Substitutions in a minibinder for a bacterial DUF1844 domain-containing protein

Target sequence: MKSEEVGSKPGSENQADEKLLALDFSTFVLSLSTTALYQMGRVPDPETGAKIEPNRVIAQQTIDTIEMLREKTRGNLEPDEAKLIDSLLYELRLQFVEPAD

Starting binder sequence: SFRLLILLIEIYMSLFRKLARRLRRSSSDDDDDDEFTADLTDRIYSVIEVLGERAEEAIANGDEDELWRIFSSFHRFYREIRRIIRRR

Backbone model:
């Protein structure tokens, strides 16, 4: 279900289930990084094991989104979060410019 | 790259540990919720143990292809967990 009112309602199993899946910063950056890798053709389709058709425009846009996130959060991250996004961004950029086999 | 895969796998390990803790805390007076929570928690810890051991071996051997497979397995399991939780 896409549209729903954000609210804390005690005793609801549906609200508890949604809190179980709530993203934190590291998980959000993980999902963006995975998206970039899919769009580079680095990650096989989890259903078939086949390579996904790359889209380097979207991969670059996703990396740029991670960069924007790093800039907007500068000074507001826990030290391990800051280290994580720096490292992921560096490695993703390196992966993006390396030749595909 | 090798370093990228190690980072992604470490994030997944942290994510699954957090999820297992949330599952245990979400347990209530309902016996069905307790059994569901225990079963899913056990599955999560089993995946962490198995894939974590494989990752350690792959790192020691410099086996990047295995790290890609391990990362893909974590991603697939995460998608499965989300489906299971959302069906409730």
């Amino acid at each position: 279900m896409k549209s729903e009112e954000v609210g804390s309602k005690p005793g609801s199993e549906n609200q508890a289930d949604e809190k179980l899946l709530a993203l934190d910063f590291s998980t959000f950056v993980l999902s963006l990084s995975t998206t970039a890798l899919y769009q580079m053709g680095r990650v096989p389709d989890p259903e078939t094991g086949a390579k996904i058709e790359p889209n380097r425009v979207i991969a670059q846009q996703t990396i740029d989104t991670i960069e924007m996130l790093r800039e907007k959060t500068r000074g507001n991250l826990e030290p391990d979060e800051a280290k994580l996004i720096d490292s992921l961004l560096y490695e993703l950029r390196l992966q993006f410019v390396e030749p595909a086999d | 790259s090798f370093r990228l895969l190690i980072l992604l796998i470490e994030i997944y390990m942290s994510l699954f540990r957090k999820l297992a803790r949330r599952l245990r805390r979400s347990s209530s007076d309902d016996d069905d919720d307790d059994e569901f929570t225990a079963d899913l928690t056990d599955r999560i810890y089993s995946v962490i143990e198995v894939l974590g051991e494989r990752a350690e071996e792959a790192i020691a051997n410099g086996d990047e292809d295995e790290l890609w497979r391990i990362f893909s397995s974590f991603h697939r399991f995460y998608r499965e967990i989300r489906r299971i939780i959302r069906r409730r």

All structures and binding effects described here are inferred by computation, and none has been observed experimentally.

1. The template, meaning the best design so far, is initially the starting binder. With histidine in place of Arg22 and isoleucine in place of Phe71, predicted affinity is far lower. In the template, Arg22 hydrogen-bonds to the backbone of target Leu20 and Ala22, while Phe71 rests against target Thr34, Leu37 and Val43. The candidate has no reliable placement on the target. Both new side chains have less reach, so either contact could be at fault.

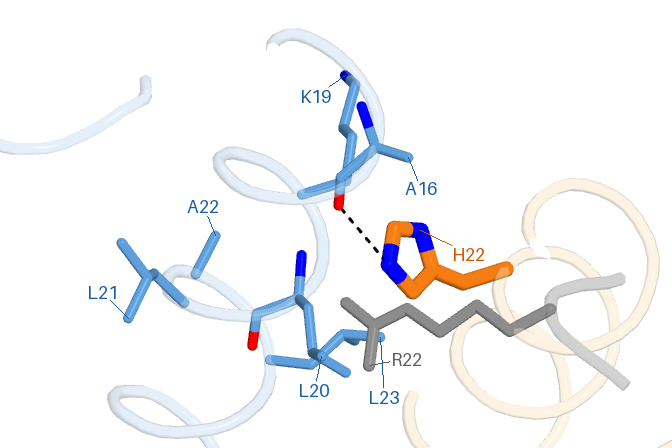
Histidine (orange) in place of binder Arg22 (gray), with target residues including Lys19, Leu20 and Ala22 in blue. Throughout, dashed lines are the polar contacts of just the one model drawn; only those that persist from model to model count as bonds in the text.

2. Lysine in place of Leu4, leucine in place of Arg76 and tyrosine in place of Arg86 are together expected to hurt greatly. No convincing complex emerges. The binder's arginines only graze target Pro46 and Leu21, whereas Leu4, in the first helix, sits against target Leu37, Glu91 and Leu92. A charge in that largely nonpolar site is the likeliest cause.

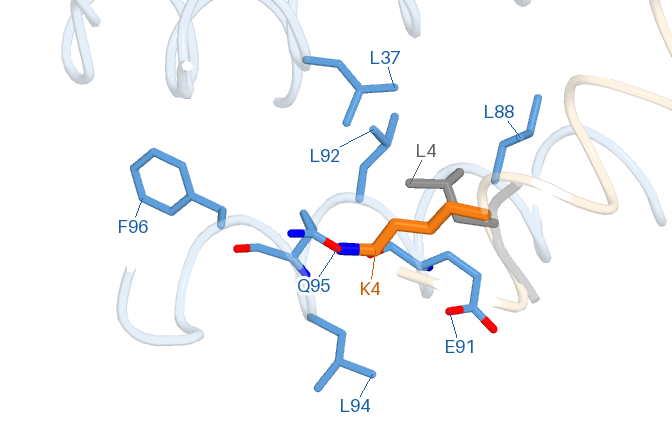
Lysine in place of binder Leu4, overlaid on the template's pose near target Leu37, Glu91 and Leu92.

3. This candidate has aspartate in place of Leu8 and tyrosine in place of Arg76, and its predicted affinity is lower. Leu8 touches target Leu30 and Leu88; aspartate keeps only Leu30, and the binder's neighboring Leu4 and Ile11 lose contacts too. Tyr76 meets target Pro46 and Glu47, and hydrogen bonds appear from binder Tyr12 and Ser72. These gains apparently cannot offset a carboxylate among leucines, where it would be poorly hydrated.

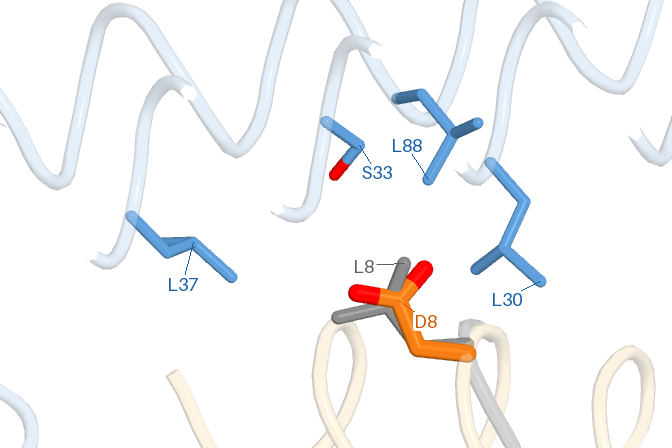
Aspartate in place of binder Leu8, near target Leu30 and Leu88.

4. Glutamine in place of Ser26 and valine in place of Arg86 are expected to reduce affinity sharply. The binding mode becomes uncertain. The original binder residues merely brush target Leu20 and Leu21, so their contacts do not explain a loss this large.

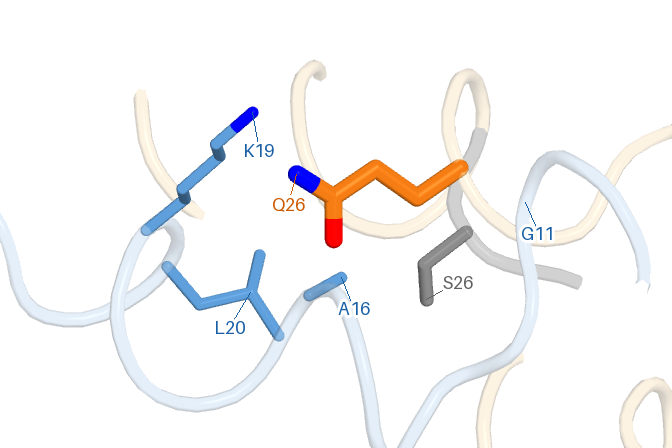
Glutamine in place of binder Ser26, near target Lys19 and Leu20.

5. With serine in place of Leu15 and asparagine in place of Phe71, the candidate is far inferior by the score. It cannot be positioned with confidence. Leu15 covers target Thr27 from the first helix, and Phe71 covers target Thr34, Leu37 and Val43 from the third. Small polar replacements probably strip hydrophobic contact from both helices at once.

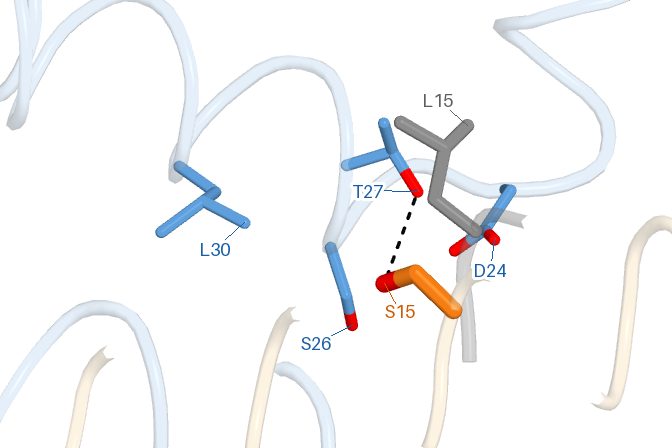
Serine in place of binder Leu15, near target Ser26, Thr27 and Leu30.

6. Asparagine in place of Ser26, isoleucine in place of Phe71 and alanine in place of Arg82 give much lower predicted affinity. Again no arrangement is dependable. Binder Ser26 and Arg82 make only marginal contact, which points toward the loss of the Phe71 ring from target Thr34, Leu37 and Val43. Isoleucine is hydrophobic too, but its branched shape may not span that surface.

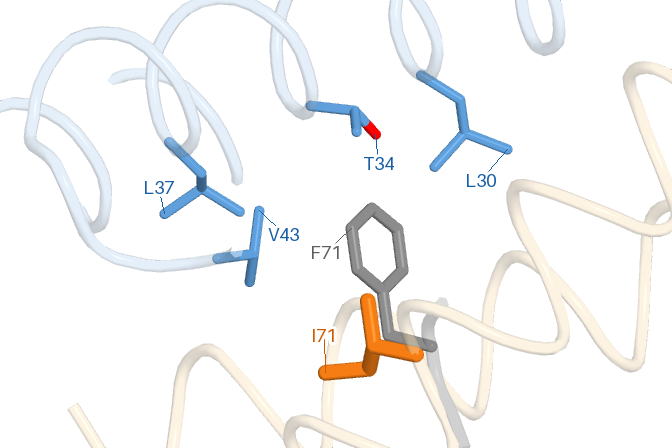
Isoleucine in place of binder Phe71, near target Thr34, Leu37 and Val43.

7. Glycine in place of Arg3 and leucine in place of Tyr12 are expected to hurt badly. The candidate finds no settled pose. It gives up the salt bridge from Arg3 to target Glu91 and the aromatic ring that lies against target Leu30. Glycine may also loosen the start of the first helix, and these effects cannot be separated.

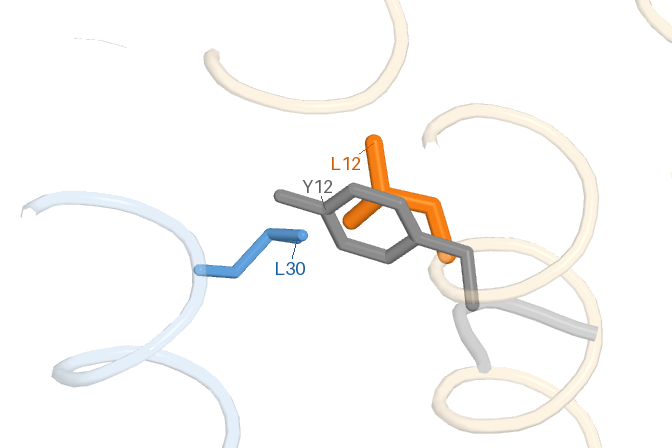
Leucine in place of binder Tyr12, beside target Leu30.

8. Predicted affinity is far lower with alanine in place of Leu7, histidine in place of Tyr12 and lysine in place of Arg88. The complex is poorly defined. Alanine is probably too short to reproduce Leu7's contact with target Ser87 and Leu88, and histidine offers target Leu30 a smaller, more polar ring. The binder's terminal Arg88 only skims target Asp17, so that conservative change seems less important.

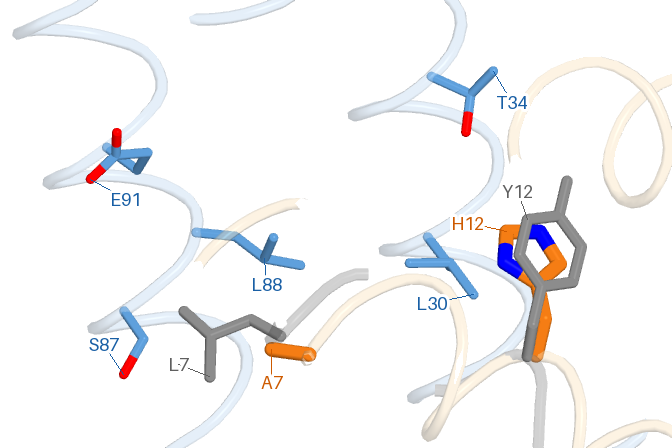
Alanine in place of binder Leu7 and histidine in place of Tyr12, near target Leu30, Ser87 and Leu88.

9. The candidate with serine in place of Asp33, phenylalanine in place of Trp68 and leucine in place of Ile85 is much inferior by the score. Position 33 makes no lasting target contact. Trp68 lies against target Leu37, Arg42 and Val43, while Phe68 sits along Val43, Pro44 and Pro46. Ile85 meets target Asp17, Leu20 and Leu21, but leucine only grazes Leu21. The binder shifts, and its Ser1 loses hydrogen bonds to target Glu91 and Gln95. New contacts elsewhere apparently do not compensate for disturbing both ends of the third helix.

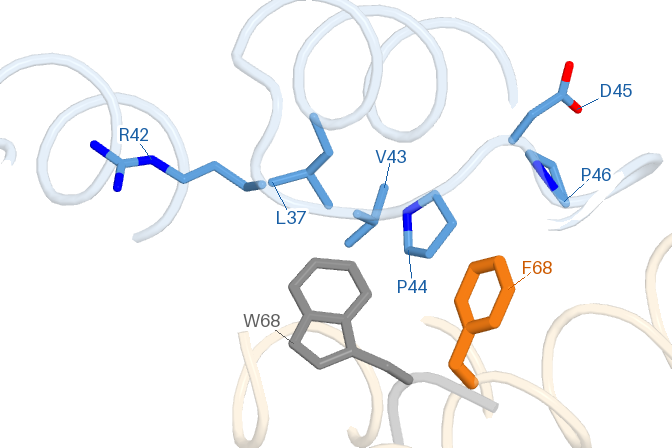
Phenylalanine in place of binder Trp68, near target Leu37 and the Arg42 to Pro46 loop.

10. Glutamate in place of Arg3 and leucine in place of Ile85 are expected to reduce affinity greatly. No credible pose remains. Glutamate puts a like charge where Arg3 pairs with target Glu91. Leucine, as in candidate 9, may also fit target Leu20 and Leu21 less well than isoleucine does, since the two branch at different carbons.

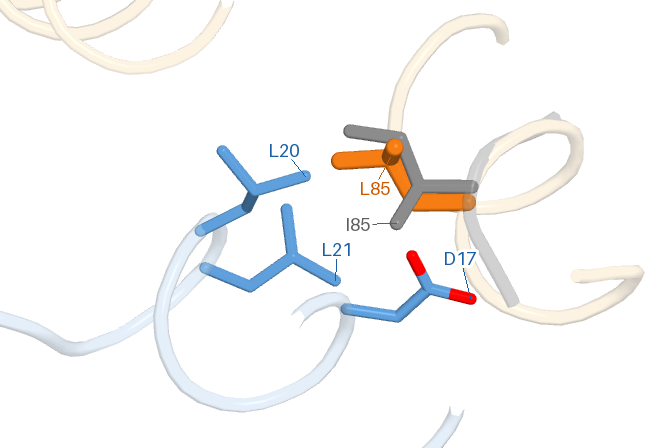
Leucine in place of binder Ile85, overlaid on the template's pose near target Asp17, Leu20 and Leu21.

11. With isoleucine in place of Leu19 and glutamine in place of Arg43, predicted affinity is far higher. Leu19 touches target Leu20, whereas Ile19 touches Leu21. Binder Leu15 and Lys18 gain contact with target Ala22, and Arg22 moves its hydrogen bond from the backbone of target Leu20 to that of Lys19. Binder Leu4 and Ile11 lose some packing. A better fit around target Leu21 and Ala22 is a plausible explanation, although position 43, which has no stable target contact, could act indirectly. This candidate becomes the template.

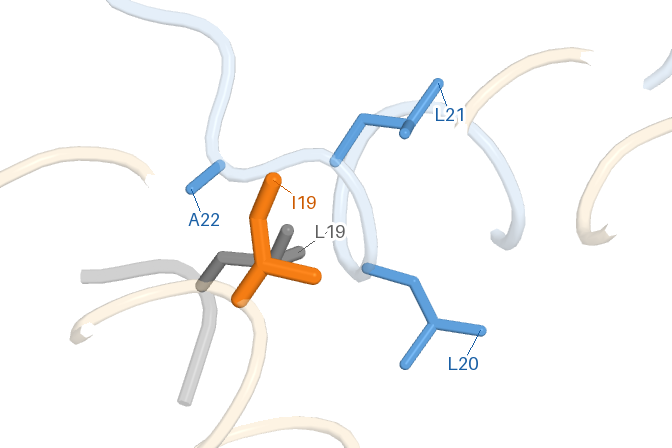
Isoleucine in place of binder Leu19, near target Leu20, Leu21 and Ala22.

12. Phenylalanine in place of Trp68 and glycine in place of Ser72 are expected to hurt severely. In the new template, Trp68 also reaches target Pro44 and Gln95, while Ser72 hydrogen-bonds to the Pro44 backbone and touches target Pro46. The candidate cannot be placed reliably, perhaps because shrinking both side chains leaves too little hold on this target loop.

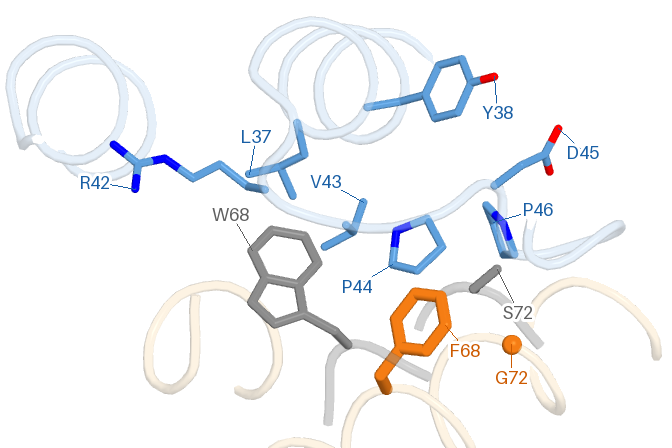
Phenylalanine in place of binder Trp68 and glycine in place of Ser72, beside target Val43, Pro44 and Pro46.

13. This candidate carries phenylalanine in place of Trp68 and lysine in place of Ser73, and is far inferior by the score. Phe68 again settles along target Val43, Pro44 and Pro46, away from Leu37, Arg42 and Gln95. Lys73 loses serine's faint contact with target Pro46. The binder shifts, regaining some first-helix packing but losing its contacts with target Ala22 and the Ser1 hydrogen bond to target Glu91. The resemblance to candidate 9 suggests that the smaller ring permits the slippage.

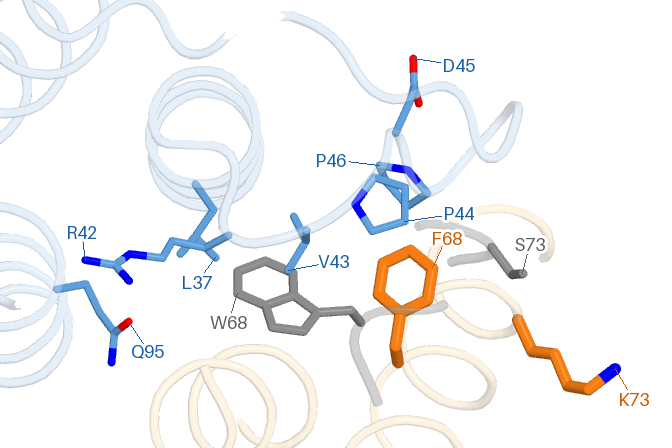
Phenylalanine in place of binder Trp68 and lysine in place of Ser73, near target Leu37, Val43 and Pro46.

14. Asparagine in place of Arg22, glycine in place of Ser72 and histidine in place of Arg76 are expected to enhance affinity. Asn22 hydrogen-bonds to the backbone of both target Lys19 and Leu20, where arginine bonds only to Lys19. Gly72 gives up the hydrogen bond to target Pro44, and His76 stays against target Pro46 without arginine's salt bridges to Asp45 and Glu47. Binder Leu4 gains contact with target Gln95. The contacts do not fully explain the gain, but those lost polar interactions appear dispensable here. All three substitutions pass into the new template.

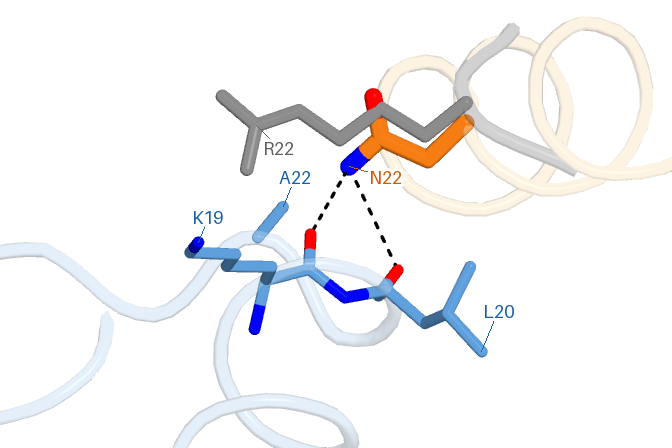
Asparagine in place of binder Arg22, near target Lys19, Leu20 and Ala22.

15. With lysine in place of Arg24, arginine in place of Glu64 and phenylalanine in place of Trp68, predicted affinity is essentially unchanged. Position 24 stays off the interface. Arg64 gains a hydrogen bond to target Gln95 and a salt bridge to Glu98, but approaches the like charge of target Arg42. Phe68 loses target Pro44 and Gln95 yet keeps Leu37, Arg42 and Val43, while binder Arg69 picks up Pro44 and Phe71 reaches target Tyr38. Gains and losses may cancel, and the template stays.

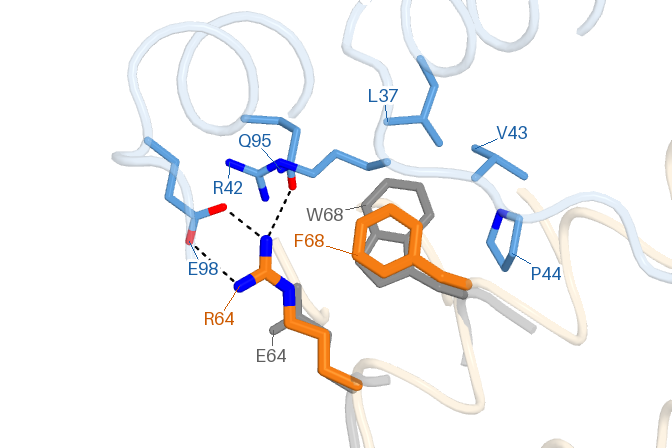
Arginine in place of binder Glu64 and phenylalanine in place of Trp68, near target Arg42, Gln95 and Glu98.

16. Asparagine in place of Ser1 and asparagine in place of Ser73 are expected to make little difference. Asn1 keeps a hydrogen bond to target Glu91 and trades the one to Gln95 for another to the Glu91 backbone. Asn73 sits more firmly against target Pro46. Either small polar residue seems adequate at these edge positions, and neither substitution is kept.

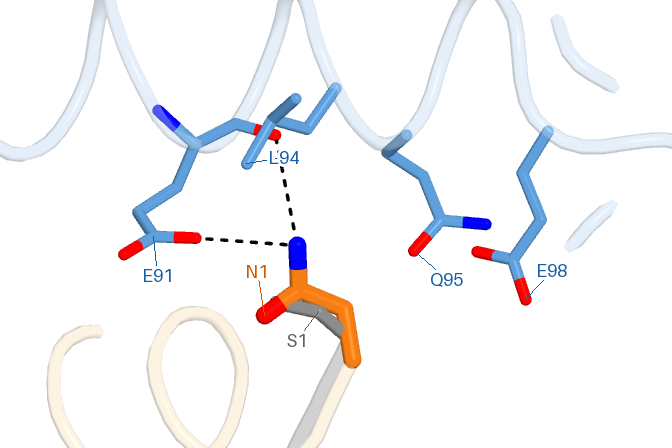
Asparagine in place of binder Ser1, near target Glu91 and Gln95.

17. The candidate with phenylalanine in place of Trp68, threonine in place of Arg69 and phenylalanine in place of Tyr78 is level with the template by the score. Phe68 again holds target Leu37, Arg42 and Val43, and binder Phe71 and Ile11 gain contact with target Tyr38 and Leu88, respectively. Positions 69 and 78 touch the target only lightly, before and after. This template seems to tolerate the smaller ring, although candidate 12 suggests that Gly72 alone is not the reason. The template is retained.

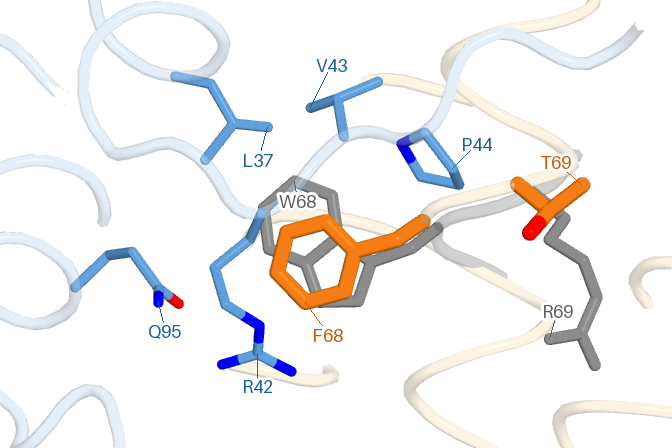
Phenylalanine in place of binder Trp68 and threonine in place of Arg69, near target Leu37, Val43 and Pro44.

18. Threonine in place of Trp68 and isoleucine in place of Phe71 give lower predicted affinity. The broad aromatic contacts dwindle: Thr68 just reaches target Arg42 and Val43, and Ile71 just reaches Thr34 and Leu37. Binder Leu15 also leaves target Thr27, while Ile11 gains target Leu88 and Tyr12 bonds to target Thr34. The two shorter side chains probably leave the surface around target Leu37 and Val43 underfilled.

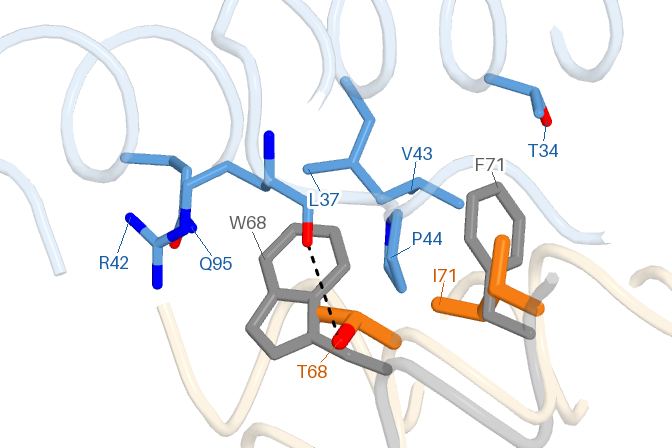
Threonine in place of binder Trp68 and isoleucine in place of Phe71, near target Thr34, Leu37 and Val43.

19. With leucine in place of Ile11 and arginine in place of Asn22, predicted affinity is about the same. Leu11 preserves contact with target Leu30 and Leu84. Arg22 loses the hydrogen bond to target Leu20 but regains contact with Ala22, and binder Tyr12 bonds to target Thr34. Unless the substitutions offset each other, Asn22 is probably not the main source of candidate 14's gain. The template stands.

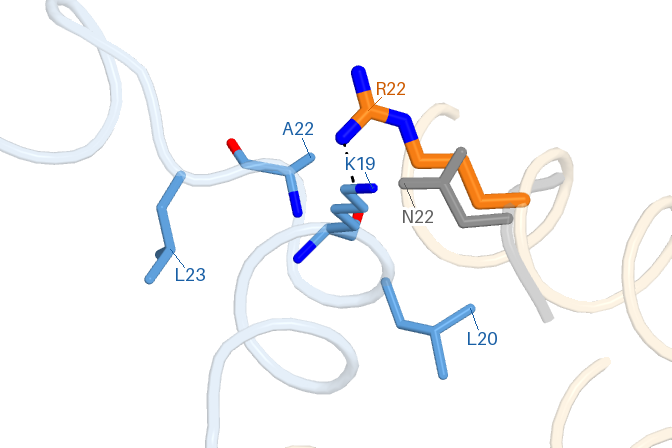
Arginine in place of binder Asn22, near target Lys19, Leu20 and Ala22.

The best design overall is candidate 14, which carries Ile19, Asn22, Gln43, Gly72 and His76. Its predicted affinity is far higher than that of the starting binder, and its interface is modelled with confidence.

Final binder sequence: SFRLLILLIEIYMSLFRKIARNLRRSSSDDDDDDEFTADLTDQIYSVIEVLGERAEEAIANGDEDELWRIFGSFHHFYREIRRIIRRR

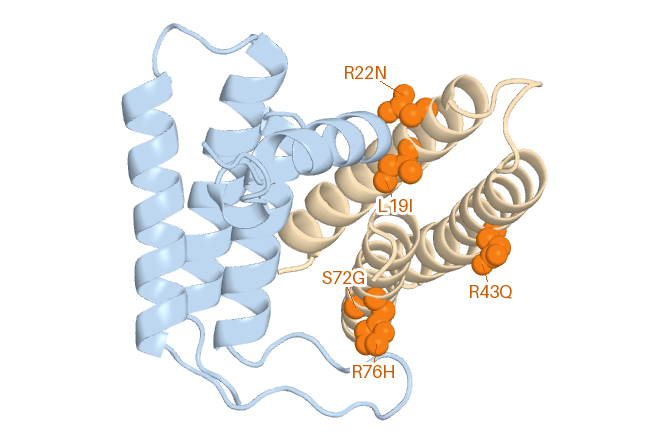
The final complex, with the target in pale blue, the binder in pale orange and side chains that differ from the start as orange spheres.

Because every candidate combines substitutions, preferences at single positions are inferences. The predictions favor a continuous hydrophobic face on the binder's first helix: leucines at 4, 7, 8 and 15, isoleucine or leucine at 11, and tyrosine at 12. These cover target Thr27, Leu30, Leu37, Leu84 and Leu88. On the third helix they favor phenylalanine at 71 and an aromatic residue at 68, around target Leu37 and Val43. Tryptophan is the safer choice at 68, since phenylalanine is tolerated only in the last template. Binder His75, never varied, sits against target Thr34 and Tyr38.

Around target Leu20 and Leu21, the predictions favor isoleucine at binder positions 19 and 85, with asparagine or arginine at 22 donating hydrogen bonds to the target backbone. Near target Glu91, they favor serine or asparagine at 1 and arginine at 3. Glycine at 72 and histidine at 76 suit the target's Pro44 to Pro46 loop when Trp68 is present, with no apparent need for salt bridges there. The changes to avoid, by these predictions, are charged or small residues in the hydrophobic face, an acid opposite target Glu91, leucine at 85, and the loss of the aromatic rings at 68 and 71.